# Editing a helical minibinder against a YbjN domain-containing protein

A tyrosine on a β-strand is the landmark of this site on the target, a YbjN domain-containing protein from Micromonosporaceae. Around it lie small and nonpolar sheet residues, several arginines and a run of three acidic side chains.

Target sequence: MAPLSVQGITTALDDRGDRYYVDEDGTVGGQWGKGMLTFDRMGEQGEILHVRVVAQRRLPADRLMEAYAFCNAWNHDKLLPKAYVHDTGQGDLILAGDITTDLEHGVAAPQLGVLLHAAIVTSAQFADEVADLP

Starting 81-residue minibinder: SKMSLEDKIKYIMIMLAALGVNADELSQGIPKNDEELIKYLKEELKKVEKKLKKDPNNKNYQAIAKKYKSFISMVEKQMKQ

Computed backbone of the complex, before any changes:
């Protein structure tokens, strides 16, 4: 067991053979399927794993009720991620999802690998389903 | 290590998307080199700083402005490598 760390995240992604970037704040980001994902550490000790997916496809603002209905159905039917709509105020809608995991007691490397795999697969599925909307 | 222009653009787009920022011009490959990329980033920073001047306590605009400054610094640093 070790505290959640950026190196733990990047090692898990390296083990998968995934491509990613790391910014100055330690945010890890990449693309899986039609989704852009970021992996952040939150909390006072960086103990909370936060995964966010943003679908590459945006919807025009006049499809707001359809976007809400999609996210509501997703949240009803799926465990992960928690879906939501962000209205840019510029004529388009961003569909996104969040997964938060409290790792206050640390995490073993195999367990972190399982968490990242589940987060990536479910988040990519979300973004791919957004891409497939009529 | 030094990133290609394509990698810098993809990185910037991903990190901006997480903040709800649409970077369509970057996805179209409009900056042709690091100098044009810096010019683009500085122009976008000016836009968000204008919004922040009108709404100074907006945490989202603060975060976006900080990110644009970080991207500019990163690109400038890599140009010297």
């Amino acid at each position: 067991m070790a505290p959640l760390s950026v190196q733990g995240i990047t090692t898990a992604l390296d083990d998968r053979g995934d491509r990613y970037y790391v910014d100055e704040d330690g945010t890890v980001g990449g693309q899986w399927g039609k989704g852009m994902l970021t992996f952040d550490r939150m909390g006072e000790q960086g103990e909370i794993l936060h995964v966010r997916v943003v679908a590459q496809r945006r919807l025009p603002a006049d499809r707001l009720m359809e976007a809400y209905a999609f996210c509501n159905a997703w949240n009803h039917d799926k465990l992960l991620p928690k879906a939501y709509v962000h209205d840019t105020g510029q004529g388009d809608l961003i569909l996104a999802g969040d997964i938060t995991t409290d790792l206050e007691h640390g995490v073993a490397a195999p367990q972190l690998g399982v968490l990242l795999h589940a987060a990536i697969v479910t988040s990519a599925q979300f973004a791919d389903e957004v891409a497939d909307l009529p | 290590s030094k990133m290609s222009l394509e990698d810098k653009i993809k990185y910037i787009m991903i990190m901006l998307a997480a903040l709800g920022v649409n970077a369509d011009e970057l996805s179209q490959g409009i900056p042709k080199n690091d100098e044009e990329l810096i010019k683009y980033l500085k122009e976008e920073l000016k836009k968000v700083e204008k919004k922040l001047k009108k709404d100074p306590n907006n945490k989202n605009y603060q975060a976006i402005a900080k990110k644009y400054k970080s991207f500019i610094s990163m690109v400038e640093k890599q140009m010297k490598q």

All structures and binding outcomes described here come from computation, not experiment.

At the start, the binder's first helix lies across the sheet, with Asp7, Lys10, Tyr11, Ile14 and Met15 surrounding that tyrosine, target Tyr21. The fourth helix faces target Asp23, Glu24 and Asp25. Edits always refer to the binder, and each design is made from, and compared with, the running best.

## Design 1: Asp7Trp and Lys51Leu

Asp7Trp with Lys51Leu is expected to reduce affinity greatly. Binder Asp7 normally forms a salt bridge with target Arg19 and a hydrogen bond to target Tyr21, whereas Lys51, in helix 3, only grazes the target. Losing the carboxylate is the likelier cause, but no reliable bound structure emerges to confirm this.

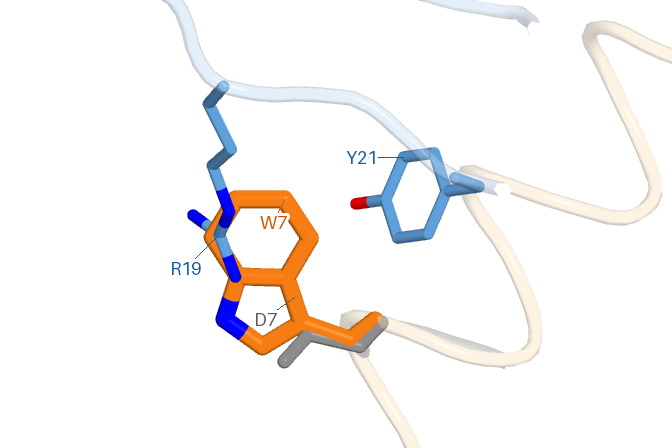
Asp7Trp overlaid on the earlier pose near target Arg19 and Tyr21, with the old side chain gray, the new one orange and target residues blue. Only one of the repeated predictions is pictured each time, with dashes for its possible hydrogen bonds; the text goes by what most predictions agree on, which may be fewer bonds.

## Design 2: Lys51Leu and Lys67Glu

When Lys51Leu is paired with Lys67Glu, predicted affinity falls steeply. From helix 4, Lys67 forms salt bridges with target Asp23 and Asp25. Glutamate would turn that attraction into repulsion, which may be why the binder can no longer be placed with confidence.

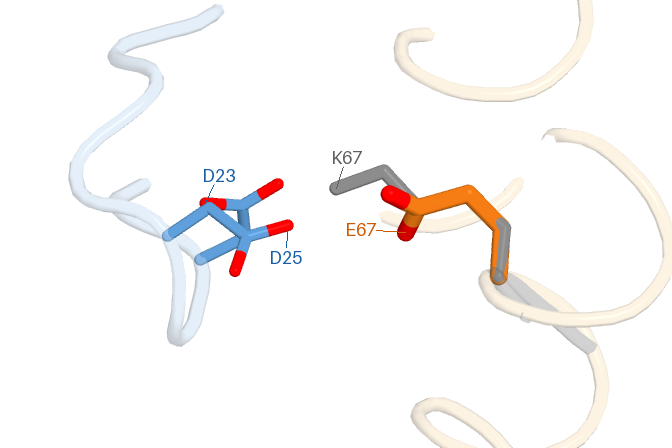
Lys67Glu overlaid on the earlier pose, beside target Asp23 and Asp25.

## Design 3: Gly20Ser and Lys67Asp

The design carrying Gly20Ser and Lys67Asp ranks far worse. Binder Gly20, in a loop, originally just brushes target His86 and Ile94. The new pose is uncertain, but a second acid at position 67 again suggests charge repulsion, without excluding an effect of the serine.

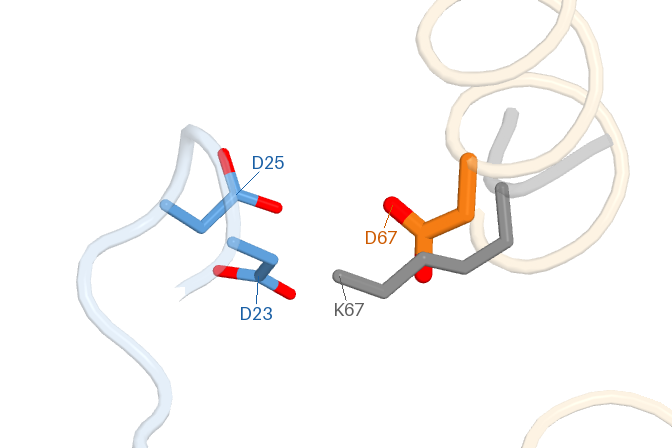
Lys67Asp superimposed on the earlier pose, with target Asp23 and Asp25.

## Design 4: Asp7Trp and Tyr11Phe

With Asp7Trp and Tyr11Phe, the modelled interaction gets much weaker. Binder Tyr11 rests against target Tyr21 and Asp23, and phenylalanine keeps its ring while dropping the hydroxyl. Removal of the Asp7 salt bridge, shared with design 1, seems the greater disturbance, although no dependable pose shows it.

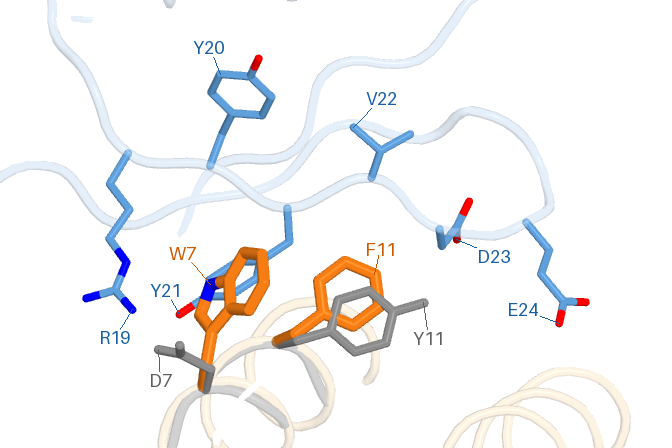
Asp7Trp and Tyr11Phe overlaid on the earlier pose, near target Arg19, Tyr21 and Asp23.

## Design 5: Tyr11Arg and Lys51Tyr

Tyr11Arg plus Lys51Tyr leaves the binder far less likely to bind, by the model. Arginine could in principle pair with target Asp23, but it gives up the aromatic ring that lies against target Tyr21. The complex is too uncertain to separate this from the change at peripheral position 51.

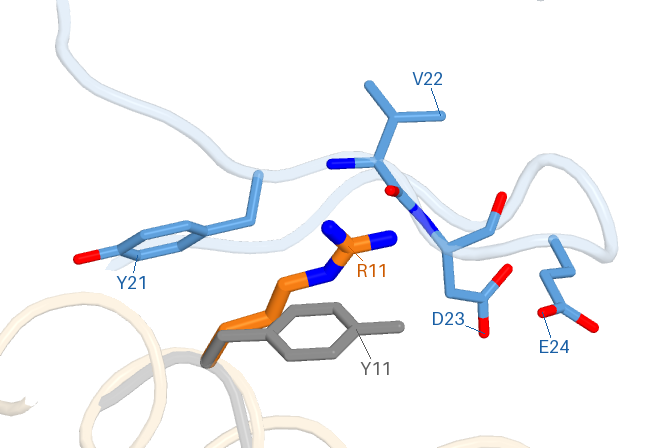
Tyr11Arg placed on the earlier pose, alongside target Tyr21 through Glu24.

## Design 6: Ala17Arg and Ser70Ala

Predicted affinity drops sharply with Ala17Arg and Ser70Ala. The methyl group of binder Ala17 fits against target Met36 and Val54, where a long, charged chain is probably hard to accommodate. Alanine at 70 also removes the hydroxyl that bonds to target Glu24. Either could explain the lack of a well-defined pose.

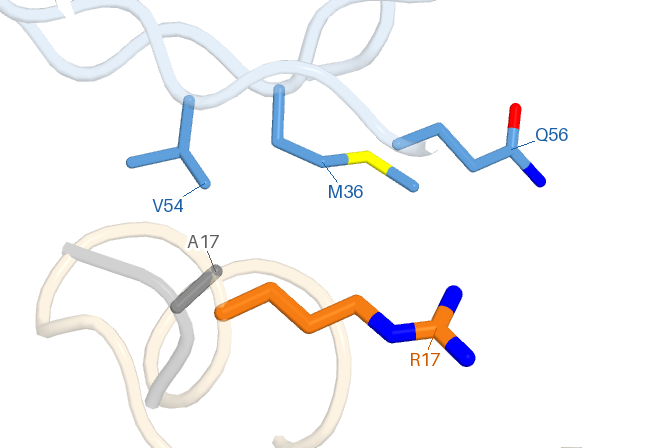
Ala17Arg with target Met36, Val54 and Gln56.

## Design 7: Met15Thr and Lys67Arg

Combining Met15Thr with Lys67Arg weakens the modelled interaction greatly. Binder Met15 reaches target Tyr21 and Thr27, and threonine is shorter and less suited to a helix. Arginine preserves the charge at 67 but alters its geometry. No trustworthy pose distinguishes these effects, and the starting design remains the running best.

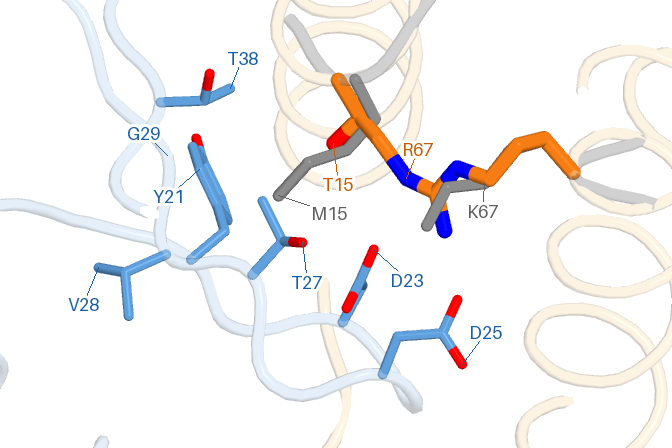
Met15Thr and Lys67Arg overlaid on the earlier pose, near target Tyr21, Asp23, Asp25 and Thr27.

## Design 8: Tyr11His and Phe71Leu

Tyr11His with Phe71Leu is expected to enhance affinity. His11 retains the packing against target Tyr21 and Asp23 and adds a hydrogen bond to Asp23, so a compact polar ring appears to suit both neighbors. In helix 4, Leu71 lightly touches target Asp23 where phenylalanine made no lasting contact, and binder Lys77 gains a salt bridge with target Glu24. Neither edit is isolated, and both are carried forward.

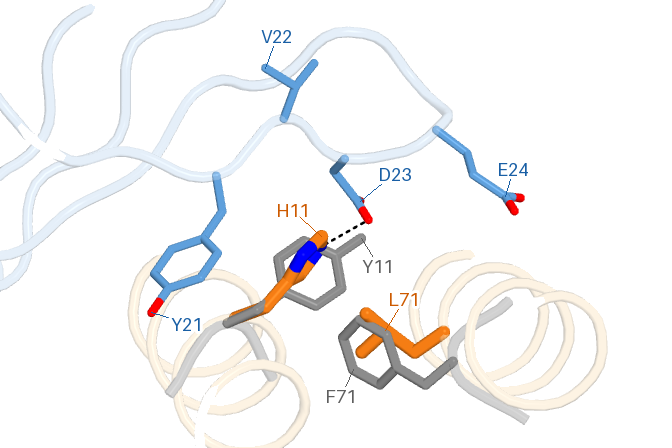
Tyr11His and Phe71Leu beside target Tyr21 through Glu24.

## Design 9: Asp24Glu and Leu71Gln

Asp24Glu and Leu71Gln leave predicted affinity about level. Lengthening the acid at binder position 24, in helix 2, loses its salt bridge with target Arg58, while Gln71 gains a hydrogen bond to target Asp23. The changes may cancel, or both may matter little. Neither is kept.

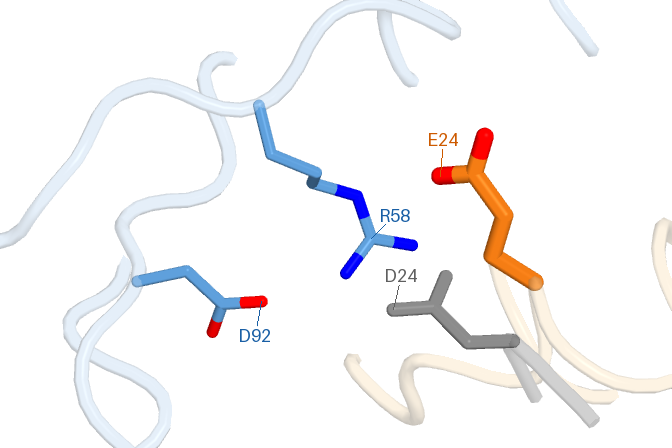
Asp24Glu with target Arg58 and Asp92.

## Design 10: Ala18Gln and Leu71Phe

Ala18Gln together with Leu71Phe ranks far worse. Binder Ala18 sits against target Thr38 and makes a backbone hydrogen bond with target Arg52, a close approach that probably leaves no room for glutamine. Because Phe71 merely restores a starting residue, crowding at 18 is the more plausible reason that no clear pose forms.

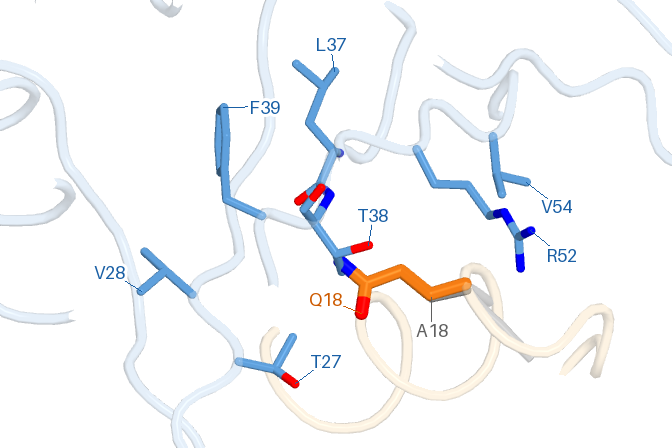
Ala18Gln superimposed on the earlier pose, near target Thr38, Arg52 and Val54.

## Design 11: Met15Tyr and Asp24Tyr

After Met15Tyr and Asp24Tyr, the modelled interaction is much weaker. Tyr15 adds hydrogen bonds to the target backbone and extends its packing to target Thr38. However, binder Asp7 loses its hold on target Arg19 and Tyr21, and Tyr24 trades the salt bridge with target Arg58 for a glancing contact. The larger ring at 15 may gain local contacts by displacing the start of its helix.

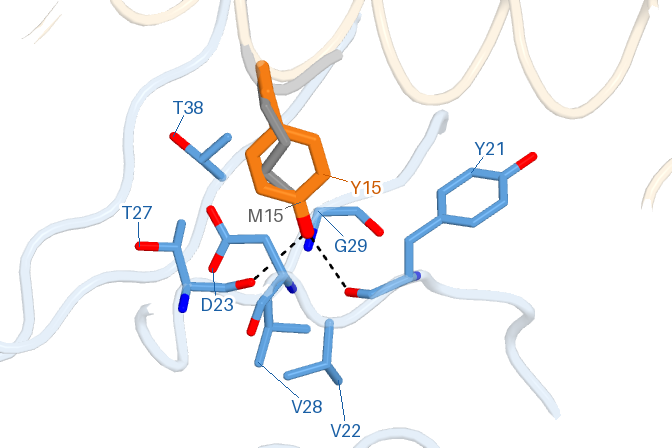
Met15Tyr among target Tyr21, Asp23, Thr27, Gly29 and Thr38.

## Design 12: Ala17Trp and Met74Lys

By the model, Ala17Trp with Met74Lys makes binding far less likely. Binder Met74 only skims target Glu24, whereas Ala17 lies directly against target Met36 and Val54. As with arginine at 17, no convincing complex results, which suggests that this position cannot take bulk, whether charged or aromatic.

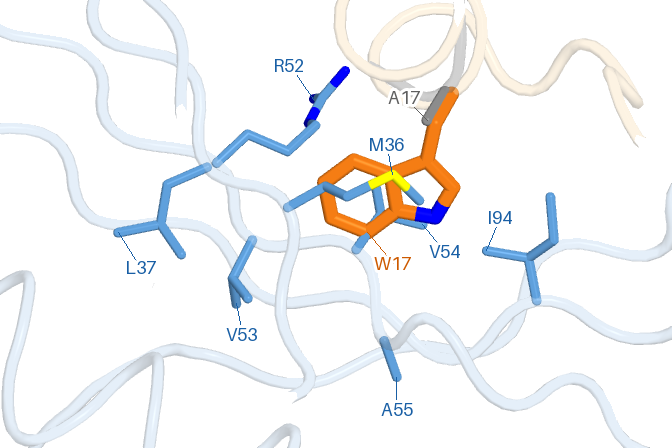
Ala17Trp overlaid on the earlier pose, near target Met36, Val54 and Ile94.

## Design 13: Met15His and Gly20Phe

Predicted affinity rises with Met15His and Gly20Phe. Where glycine offered almost nothing, Phe20 nestles among target Arg52, Val54, Tyr84, His86, Ile94 and Ala96, plausibly burying nonpolar surface. His15 hydrogen-bonds to the backbone of target Tyr21 and lies against Asp23, Thr27 and Val28. Binder Ser70 gains a hydrogen bond to target Asp23, while binder Asn22 and Asp24 lose their polar links to target Arg58. Both edits join the running best.

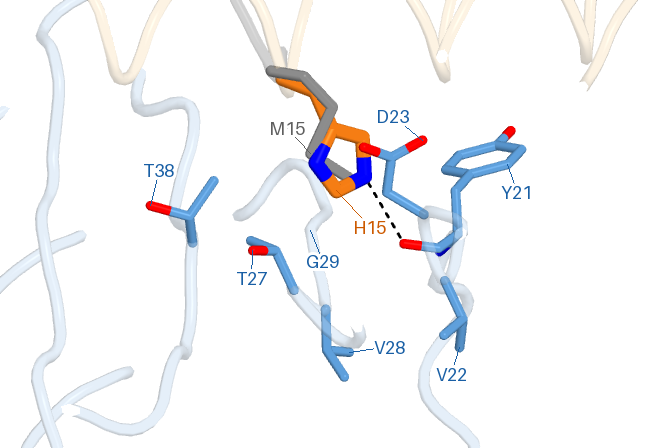
Met15His with target Tyr21, Asp23, Thr27 and Val28.

## Design 14: Lys10Leu and Ser73Phe

The pairing of Lys10Leu and Ser73Phe ranks worse. Leu10 leans on target Tyr21 as lysine did, but Phe73 replaces a hydrogen bond to target Glu24 with simple packing, probably a poor exchange beside a carboxylate. Binder Phe20 also loses contact with target Val54, and binder Asp24 regains target Arg58 while approaching the like-charged target Asp92.

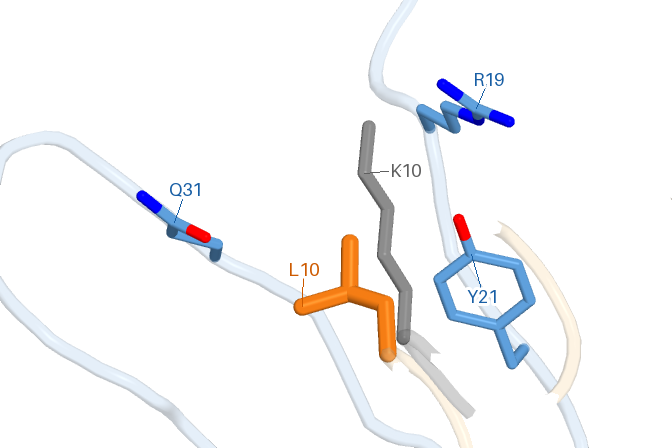
Lys10Leu near target Arg19, Tyr21 and Gln31.

## Design 15: Met13Lys and His15Met

With Met13Lys and His15Met, the modelled interaction is essentially unchanged. Either residue at 13 scarcely reaches target Met36. The restored Met15 lacks histidine's hydrogen bond but covers target Tyr21, Asp23 and Thr27. That this reversal is tolerated suggests Phe20 supplies most of the gain in design 13. The running best keeps Met13 and His15.

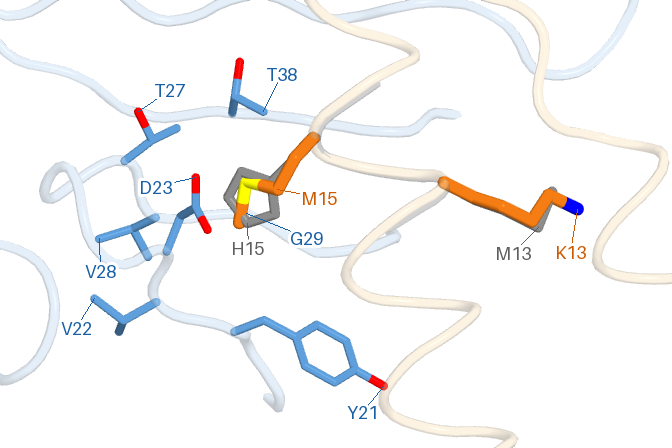
His15Met and Met13Lys, shown with target Tyr21, Asp23 and Thr27.

## Design 16: Ile14Gln and His15Val

Ile14Gln and His15Val are expected to reduce affinity severely. Binder Ile14 spans target Tyr21, Gly29, Gly30 and Met36, whereas polar Gln14 misses both glycines. Val15 reaches only target Tyr21. Binder Met3 packing and the polar bonds of Asp7 also disappear, suggesting that a poorer fit in the middle of helix 1 loosens its beginning.

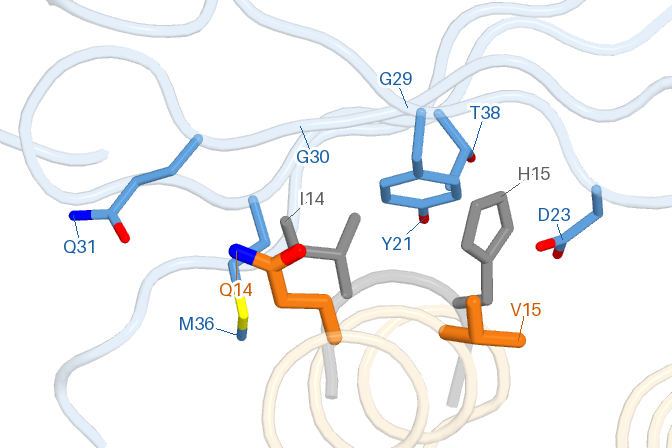
Ile14Gln and His15Val with target Tyr21, Gly29, Gly30 and Met36.

## Design 17: Asp7His and Ser70Pro

A large fall in predicted affinity follows Asp7His and Ser70Pro. Histidine cannot supply the negative charge that pairs with target Arg19. Proline removes the hydroxyl bonded to target Asp23 and may distort helix 4. The binder's placement becomes unreliable, and either edit could be responsible.

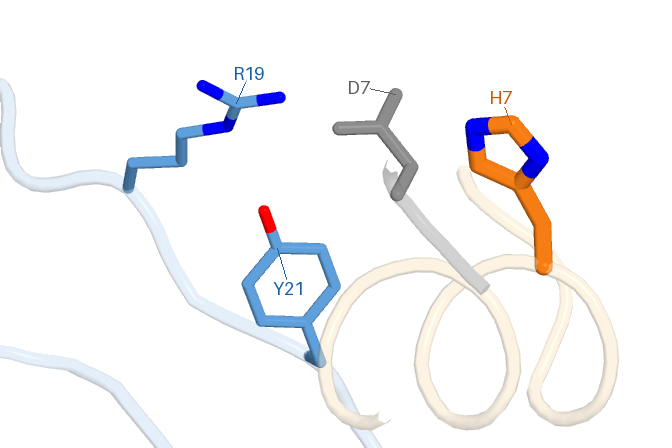
Asp7His overlaid on the earlier pose, beside target Arg19 and Tyr21.

## Design 18: Met3Tyr and Phe20Tyr

Carrying Met3Tyr and Phe20Tyr, the binder ranks far worse. It adopts a different pose, in which Tyr3 spreads beyond target Tyr21 to Arg19, Tyr20, Gly30 and the Gln31 backbone. The binder's own Tyr20 leaves the phenylalanine's pocket and only grazes target His86. Its hydroxyl may be costly to bury, or Tyr3 may draw the binder away.

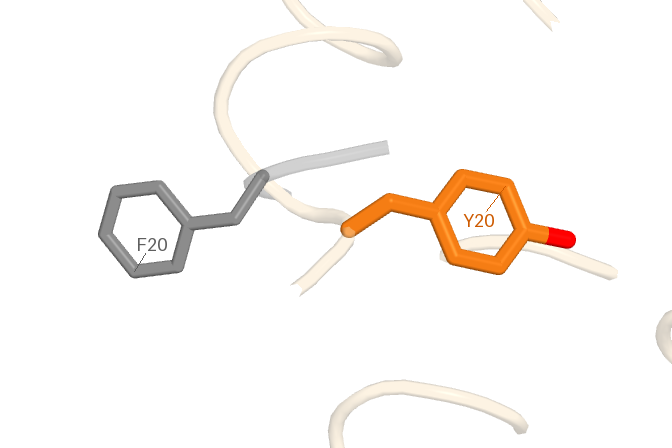
Phe20Tyr, with the old binder superimposed on the new pose and no target residue near enough to draw.

## Design 19: His15Phe and Glu43Lys

The modelled interaction gets far weaker with His15Phe and Glu43Lys. Position 43, in helix 3, makes no persistent target contact in either form, which points to Phe15. This ring reaches target Gly29 and Thr38 but loses the backbone hydrogen bond, and binder Asp7 and Lys10 disengage from target Tyr21. As with tyrosine, a six-membered ring here seems to unseat the helix.

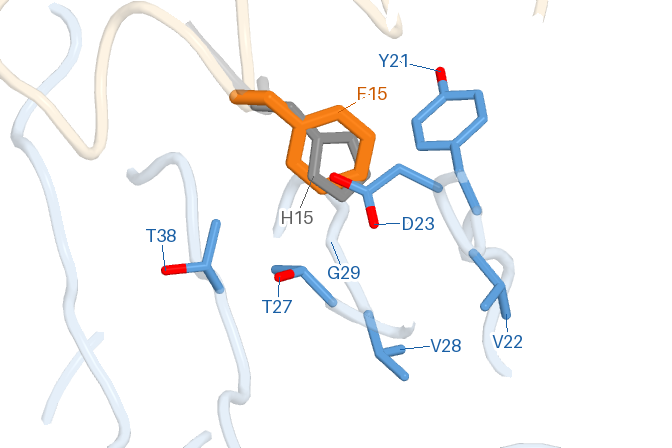
His15Phe among target Tyr21, Asp23, Thr27, Gly29 and Thr38.

## The final design: Tyr11His, Met15His, Gly20Phe and Phe71Leu

Design 13 is the overall best. It ranks far better than the start, and its interface is predicted with confidence.

Final sequence: SKMSLEDKIKHIMIHLAALFVNADELSQGIPKNDEELIKYLKEELKKVEKKLKKDPNNKNYQAIAKKYKSLISMVEKQMKQ

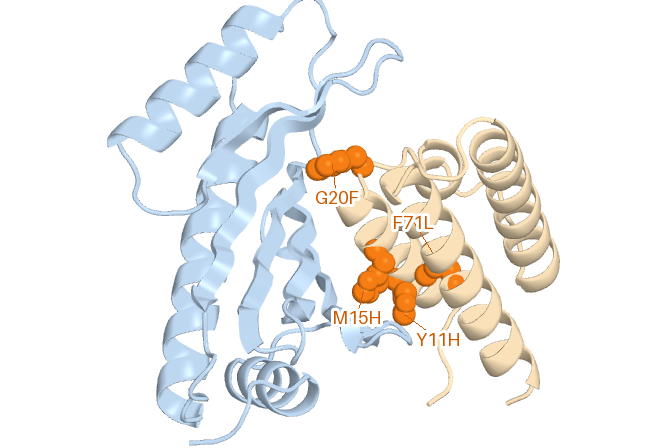
The final complex, with the target pale blue, the binder pale orange and side chains that differ from the start as orange spheres.

## What this target wants from a binder

The predictions favor a first helix seated closely around target Tyr21. This means aspartate at binder position 7 for target Arg19, histidine at 11 for target Tyr21 and Asp23, nonpolar isoleucine at 14, histidine or methionine at 15, and small alanines at 17 and 18. In the following loop, phenylalanine at 20 fills the pocket around target Val54, Tyr84 and Ile94. Helix 4 complements the target's acidic stretch with lysines at 67 and 77 and serines at 70 and 73, while a salt bridge to target Arg58 appears dispensable.

What to avoid is inferred from paired edits. The predictions disfavor losing the acid at 7, placing an acid at 67, adding bulk at 17 or 18, and introducing polar groups at 14 or 20. At 15, they disfavor both short, branched side chains and the larger phenylalanine and tyrosine, whose extra local packing comes with lost contacts earlier in the helix.